Designing a minibinder for phosphoglycerate mutase

The target is phosphoglycerate mutase from the Patescibacteria group, possibly a single domain of it: MKTRFIIFRHGQTDWNADRRVMGRNDIPLNEIGKEQAERLALRLIKENVDVFYSSPLKRATETASVVASKHGKQPIVMNDLIEMSLGKFEGKTKTERVAMFPEFNPANDEHRSKMSMETFSDWISKLKKQTIPILLKNHTGQTIALSTHDQKMRAILVALGMPEKIKEEVLKNSAVSIIELNNKQINIICHNNISHLE

Its site combines an exposed strand with a neighbouring loop and helix. The binder starts from this 87-residue sequence: STETPDGITDTTEEVEVDGDDRRYTFNVTYINYKDNNKIDTATLVVDDTADGRTYTVTWSDDDDEVGIEVIWDAFDDLMKKHGLPLI

Co-folded model of the target and the binder:
């Protein structure tokens, strides 16, 4: 019996446009981000989604609400979907971050720890051992939508069985990945897809 | 097959063509010398059609992180060989 995960990153914020990282800062969607959420909602209208979960942060709940409304549903807040803490980098532009740590690799947990950021290994472990098993238990054979953030989405996808190199991949605003699980089988329907914006 | 001090990776591949549609079937077996010659296997099916491209991975076992990572590296090499984009 297949369980289907529809996972998407929130629409654009003003901090995305300025290449300023947010982490736990609660920045809302900008006007472009609201349009992206609407286009994502139209793309997903033909999906038979049983349940919507969202990060508690405004940008993710706003995106989730637009999508879920097309299905006559409301998103349920799930704290595990919150963006990873980005520590000393929070509020910094790309230029500022390069000046602070020129060799920084976002997939390198030692680099992340030096900046007081949450690590991928900790989150992937928690997602594998707790979050995903609970979702599978509660929603066996169902379609689950998850509204989340760039780095948390990378961790979720790796925890679902996608390649670890995804930790290095920048996931686009409003991008969607659709993954089906069936016992030991992983079916990747699409990944980091923005065809609704094109 | 590819052998390193850490283990040996054996692959097979099949391509089925139907007009412009293609189905790739890649099989990987990894023997981990560093873990008592533990054997991990997986199959990747890539369906490349006008409707898009999908990837289906089937694992023989719910295995350790090292075996999974080596097998994904082998799948990447096979996809590159056939001009397929990586996941």
């Amino acid at each position: 019996m297949k369980t289907r995960f529809i996972i998407f990153r929130h629409g654009q914020t003003d901090w995305n446009a300025d290449r300023r990282v947010m982490g736990r800062n609660d920045i809302p969607l900008n006007e472009i981000g609201k349009e992206q959420a609407e286009r994502l909602a139209l793309r997903l209208i033909k999906e038979n989604v049983d349940v919507f979960y969202s990060s508690p942060l405004k940008r993710a709940t706003e995106t989730a609400s637009v999508v879920a409304s097309k299905h006559g549903k409301q998103p349920i807040v799930m704290n595990d979907l919150i963006e990873m803490s980005l520590g000393k980098f929070e509020g910094k532009t790309k230029t500022e971050r390069v000046a602070m740590f020129p060799e920084f690799n976002p997939a390198n947990d030692e680099h992340r720890s030096k900046m007081s950021m949450e690590t991928f290994s900790d989150w992937i472990s928690k997602l594998k051992k707790q979050t995903i098993p609970i979702l599978l238990k509660n929603h066996t054979g169902q379609t689950i939508a998850l509204s989340t953030h760039d780095q948390k989405m990378r961790a979720i996808l790796v925890a679902l069985g996608m390649p670890e190199k995804i930790k290095e991949e920048v996931l686009k605003n409003s991008a969607v990945s659709i993954i089906e699980l069936n016992n030991k089988q992983i079916n990747i329907i699409c990944h980091n897809n923005i065809s609704h914006l094109e | 097959s590819t052998e390193t001090p850490d283990g040996i990776t054996d692959t097979t591949e099949e391509v089925e063509v139907d007009g412009d549609d293609r189905r790739y079937t890649f099989n990987v077996t990894y023997i981990n010398y560093k873990d008592n010659n533990k054997i991990d296997t997986a199959t990747l099916v890539v369906d490349d059609t006008a409707d898009g491209r999908t990837y289906t991975v089937t694992w023989s076992d719910d295995d350790d992180e090292v075996g999974i990572e080596v097998i994904w590296d082998a799948f990447d090499d096979l996809m590159k060989k056939h001009g397929l984009p990586l996941i």

Binder strand 5 pairs with the target stretch from Lys184 to Ile189, while binder helix 1 faces target residues Gly161 to Lys165. Every residue numbered above 87 belongs to the target, and all replacements are in the binder. Each effect described is judged from a computed structure, and neither structures nor outcomes are measured. The starting design is the first lead.

Q: What do R53A and V57L, both on strand 5, do?

A: The pair is predicted to be deleterious. Position 53 only grazes target Ile189 either way. Leu57 keeps its backbone hydrogen bond to Ile186 and adds side-chain contact, but Thr54 leaves Ile189 and Thr56 loses its hydrogen bond to Asn187. The larger leucine may disturb the strand's fit.

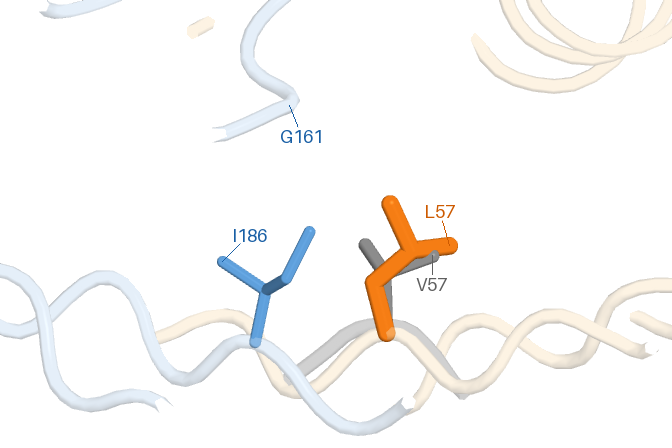
V57L beside Gly161 and Ile186, with the old side chain gray, the new one orange and target residues blue. In every panel, a dashed line is a polar contact in that particular model; the discussion ignores those that don't recur across predictions.

Q: How does a candidate with D40L on strand 4 and Y55F fare?

A: Predicted affinity increases, and it becomes the current lead. Phe55 keeps tyrosine's backbone hydrogen bond and side-chain contact with target Ile188, while position 40 has no lasting target contact either way. Binder Glu65 no longer sits near the like-charged Glu164, which may help, but neither replacement can be credited alone.

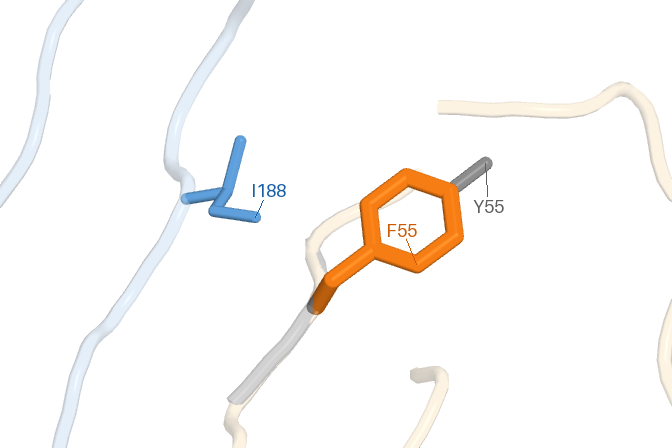
Y55F next to target Ile188.

Q: What follows from T54E on the pairing strand and E69N in helix 1?

A: They are predicted to be neutral, so the lead stands. Glu54 rests against target Ile189 as threonine does. Asn69 swaps a repulsion with Glu164 for a hydrogen bond, without net gain.

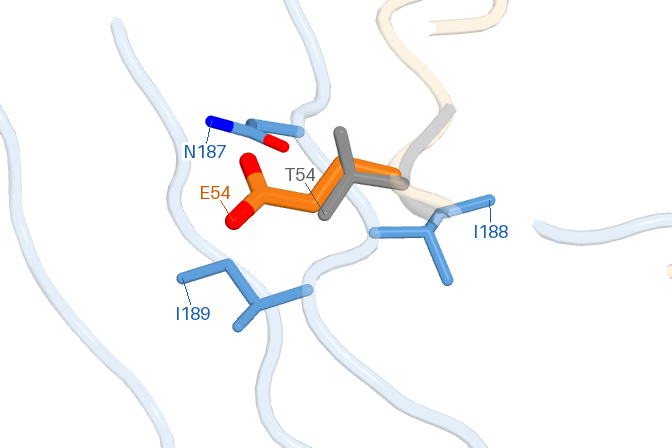
T54E with target Asn187, Ile188 and Ile189.

Q: What about V57N with L86I, near the binder's C-terminus?

A: The modelled interaction gets much weaker. In the lead, Val57 pairs with target Ile186 and Leu86 touches Lys165, but this candidate cannot be placed reliably. Asparagine suits strands less well than valine and may unsettle the pairing, though L86I could contribute.

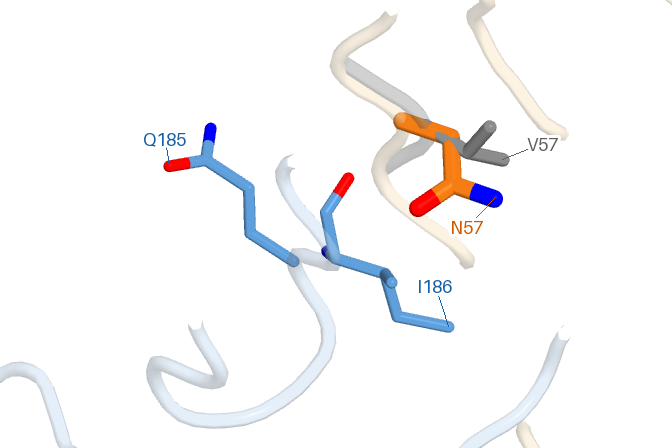
V57N laid onto the earlier design's pose, near target Gln185 and Ile186.

Q: Does T11V, on strand 2, change anything?

A: Predicted affinity stays about level, and the lead is kept. Neither side chain holds a contact with the target. Binder Trp72 loses its hydrogen bond to the Gly161 backbone at no evident cost.

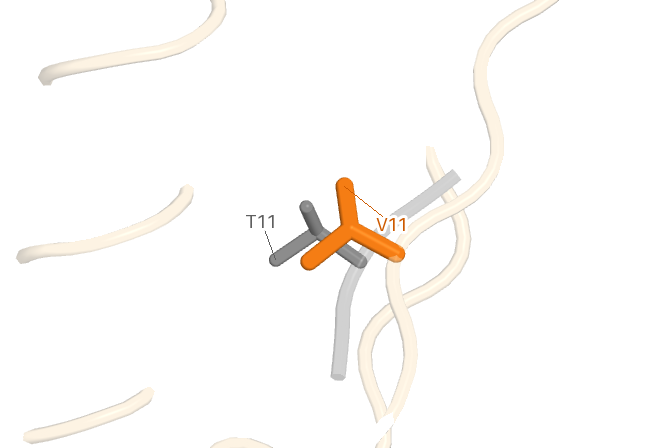
T11V, with no target residue close enough to draw.

Q: What is the effect of T2S on strand 1 together with E69Q?

A: The combination is predicted to be neutral and is set aside. Position 2 makes no stable target contact. Gln69 exchanges glutamate's packing and charge conflict with target Glu164 for a hydrogen bond to its backbone.

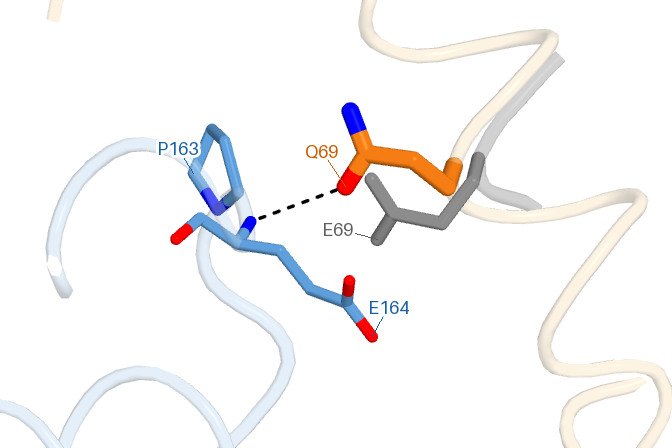
E69Q beside target Pro163 and Glu164.

Q: How do F55Q and L86E perform?

A: They are predicted to weaken binding. Gln55 retains the backbone bond to target Ile188 but loses the ring's packing, while Glu86 turns leucine's contact with Lys165 into a salt bridge. The new charge pair probably cannot repay the lost hydrophobic contact.

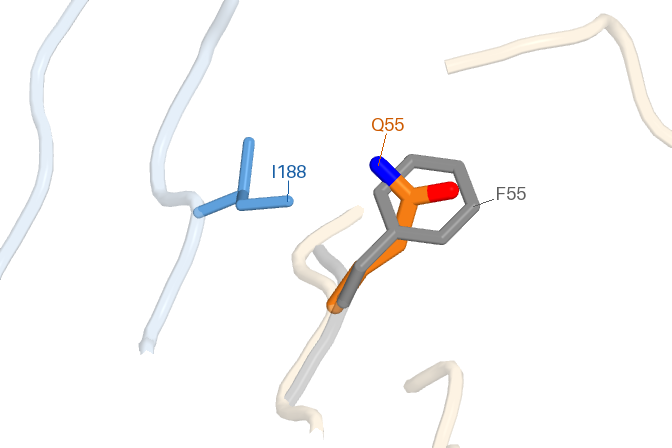
F55Q next to target Ile188.

Q: What happens with R53K and T56E, both on the pairing strand?

A: Predicted affinity decreases sharply, and the model finds no trustworthy arrangement. In the lead, Arg53 merely brushes target Ile189, whereas Thr56 lies against Gln185 and hydrogen-bonds to Asn187. Losing this compact, strand-favoring threonine is the likelier cause, though it is not tested alone.

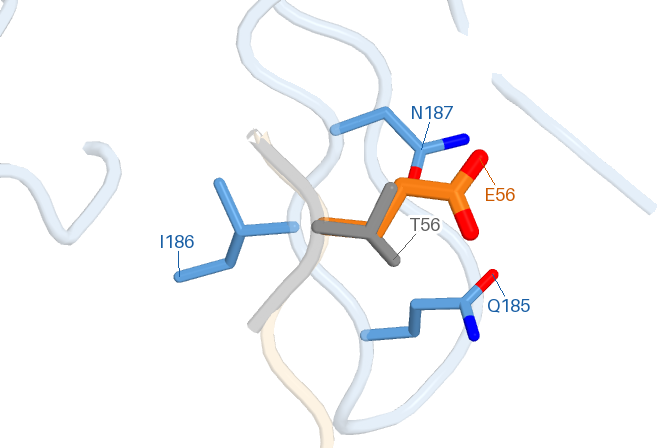
T56E laid onto the earlier design's pose, with target Gln185, Ile186 and Asn187.

Q: What do I39V on strand 4 and F55Y bring?

A: The modelled interaction is essentially unchanged, so the lead stays. Position 39 has no persistent target contact, and Tyr55 meets Ile188 just as phenylalanine does. The rings seem interchangeable, which suggests that D40L accounts for the earlier gain.

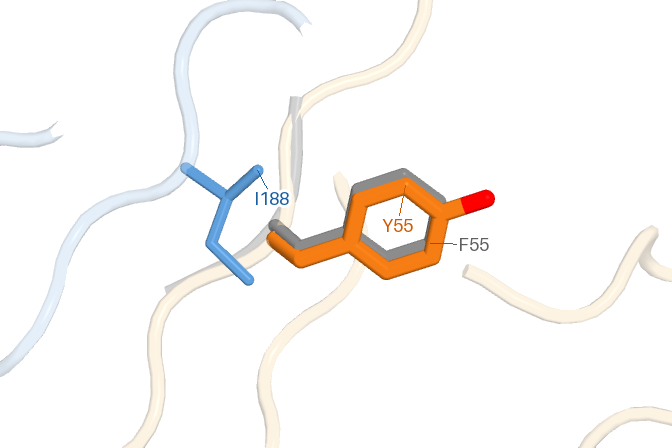
F55Y beside target Ile188.

Q: How does F55M fare with D76N in helix 1?

A: This candidate is predicted to be deleterious. Met55 keeps both kinds of contact with target Ile188, but Asn76 drops the salt bridge to Lys165 and forms nothing in its place. That may explain the decline, despite new packing by Thr56 on Asn187 and Ile87 on Pro163. Methionine may also fit less well than a ring.

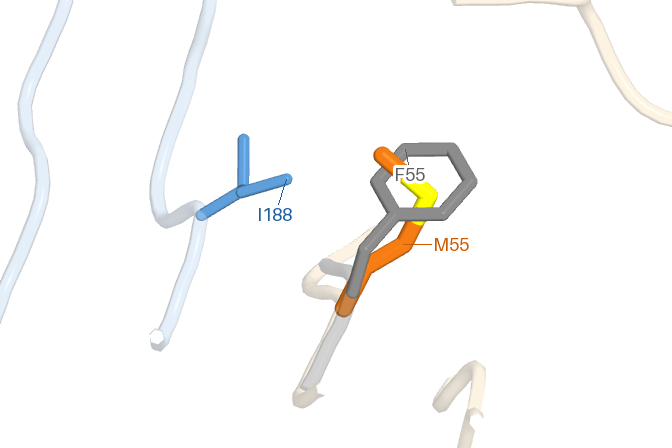
F55M next to target Ile188.

Q: What does E69Q do alone?

A: It is predicted to be neutral and is not adopted. Glutamine again bonds to the backbone of target Glu164, replacing glutamate's packing and repulsion. The nearby like charge apparently costs little, or the lost packing cancels the relief.

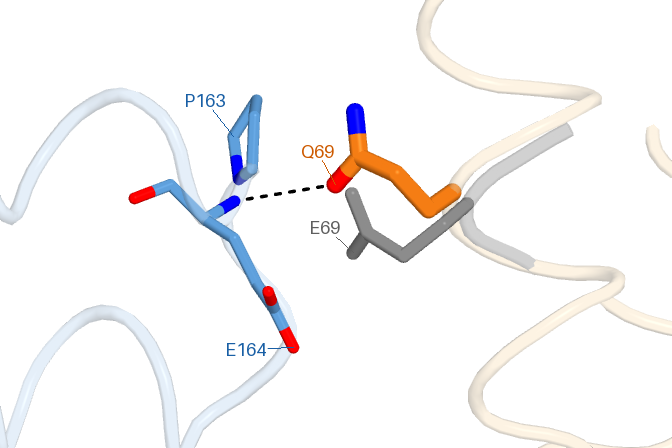
E69Q with target Pro163 and Glu164.

Q: What comes of E65Y and D76Q, both in helix 1?

A: The modelled interaction gets weaker. Both of the lead's residues form salt bridges, Glu65 with target Lys128 and Asp76 with Lys165. Tyr65 only leans on its lysine and Gln76 offers a hydrogen bond, plausibly too little to make up for the charge pairs.

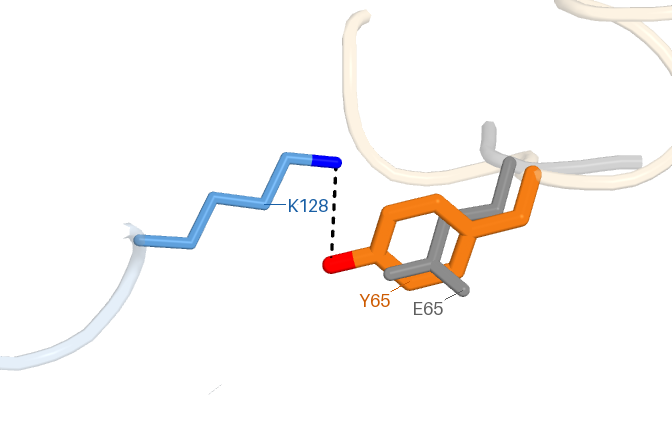
E65Y beside target Lys128.

Q: What about D48V on strand 4?

A: It is predicted to strengthen binding, making this the current lead. Neither residue engages the target, so the effect looks indirect: valine favors strands and may steady the fold. The binder's tail also shifts, with Leu86 settling on target Met162, Pro163 and Ile188 as Ile87 leaves Ile188.

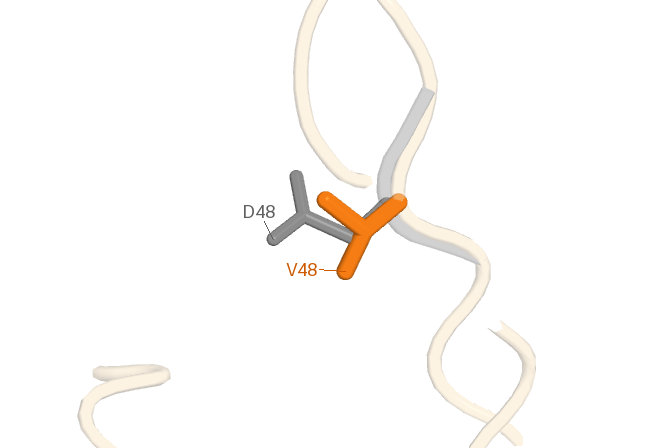
D48V, with no target residue near enough to show.

Q: How does I87E, at the binder's very end, fare?

A: Predicted affinity hardly moves, and the lead remains. Ile87 lies against target Lys165, Ile166 and Glu169, while Glu87 only skims His191. Those terminal contacts appear dispensable.

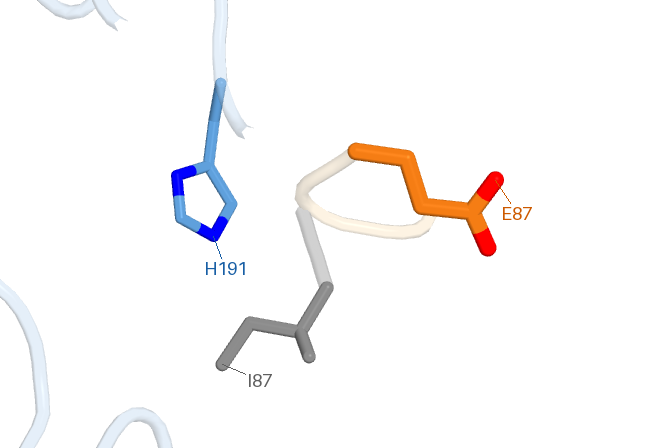
I87E near target His191, with the old binder laid onto the new pose.

Q: What happens when L86M accompanies I87N?

A: The pair is predicted to be neutral and is not kept. Met86 still covers target Met162 and Pro163 but lets go of Ile188, and Asn87 moves from isoleucine's partners to His191. The tail seems to tolerate several arrangements.

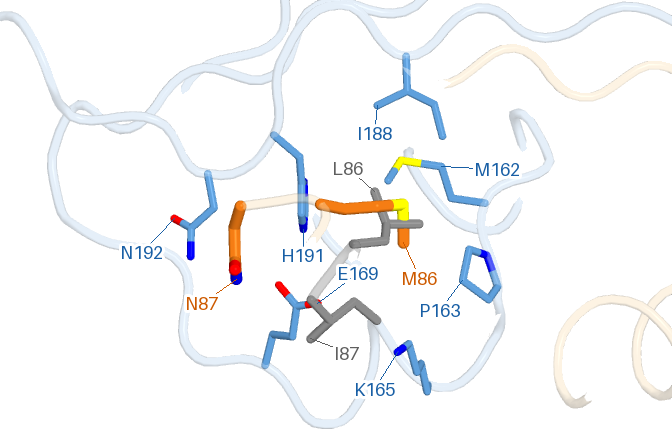
L86M and I87N among target residues including Met162, Pro163, Ile188 and His191.

Q: What do F55Y and S60Y, in the loop after strand 5, do?

A: They are predicted to weaken binding greatly. Tyr55 preserves the contacts with target Ile188, but Tyr60 loses serine's light touch on Lys184. Trp72 loses its bond to Gly161, and Leu86 leaves Met162 and Pro163, although Ile87 regains Ile188. Since Tyr55 is tolerated earlier, the bulky ring at 60 is the likely cause.

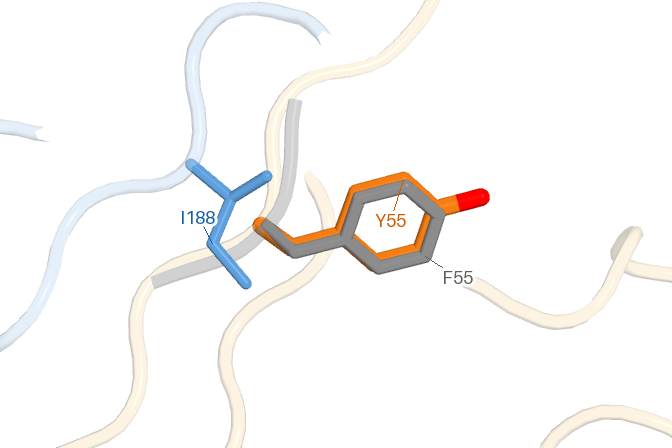
F55Y next to target Ile188.

Q: What results from F55Y with D76L?

A: This candidate is predicted to be beneficial and becomes the current lead. Tyr55 again matches phenylalanine at target Ile188. Leu76 trades the Lys165 salt bridge for packing on Pro163 and Lys165, while Leu86 exchanges Pro163 for His191. Leucine probably drives the gain by covering the proline ring and lysine's hydrocarbon stem, which the polar Asn76 and Gln76 do not.

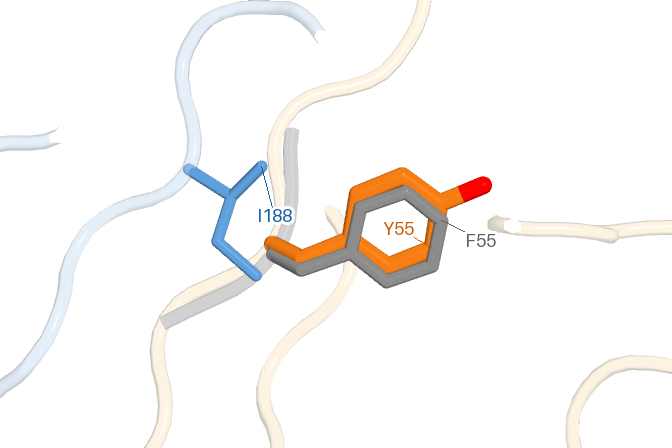
F55Y beside target Ile188.

That candidate is the best overall, with predicted binding far stronger than at the start and a confidently modelled interface. It carries D40L, D48V and D76L, with Tyr55 restored: STETPDGITDTTEEVEVDGDDRRYTFNVTYINYKDNNKILTATLVVDVTADGRTYTVTWSDDDDEVGIEVIWDAFLDLMKKHGLPLI

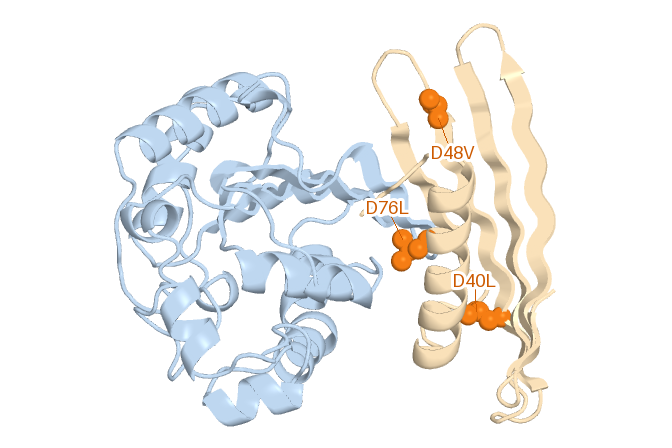
The whole final complex, with the target pale blue, the binder pale orange and side chains that differ from the start as orange spheres.

For this target, the predictions favor a binder strand whose backbone pairs at positions 55, 57 and 59 with target Ile188, Ile186 and Lys184. They favor an aromatic ring at 55 over Ile188, threonine at 56 beside Gln185 and Asn187, valine at 57 and a small residue at 60. On the helix, the preferred design keeps Trp72 over Met162 and Pro163, an acid at 65 facing Lys128, and leucine at 76 against Pro163 and Lys165. Away from the interface, hydrophobic residues replacing strand 4's aspartates at 40 and 48 accompany predicted gains, while positions 54, 69 and 87 look permissive.

The predictions argue against glutamine at 55, glutamate at 56, asparagine or leucine at 57, tyrosine at 60 or 65, and amides at 76. Each of these cautions comes from paired replacements, so the blame is inferred.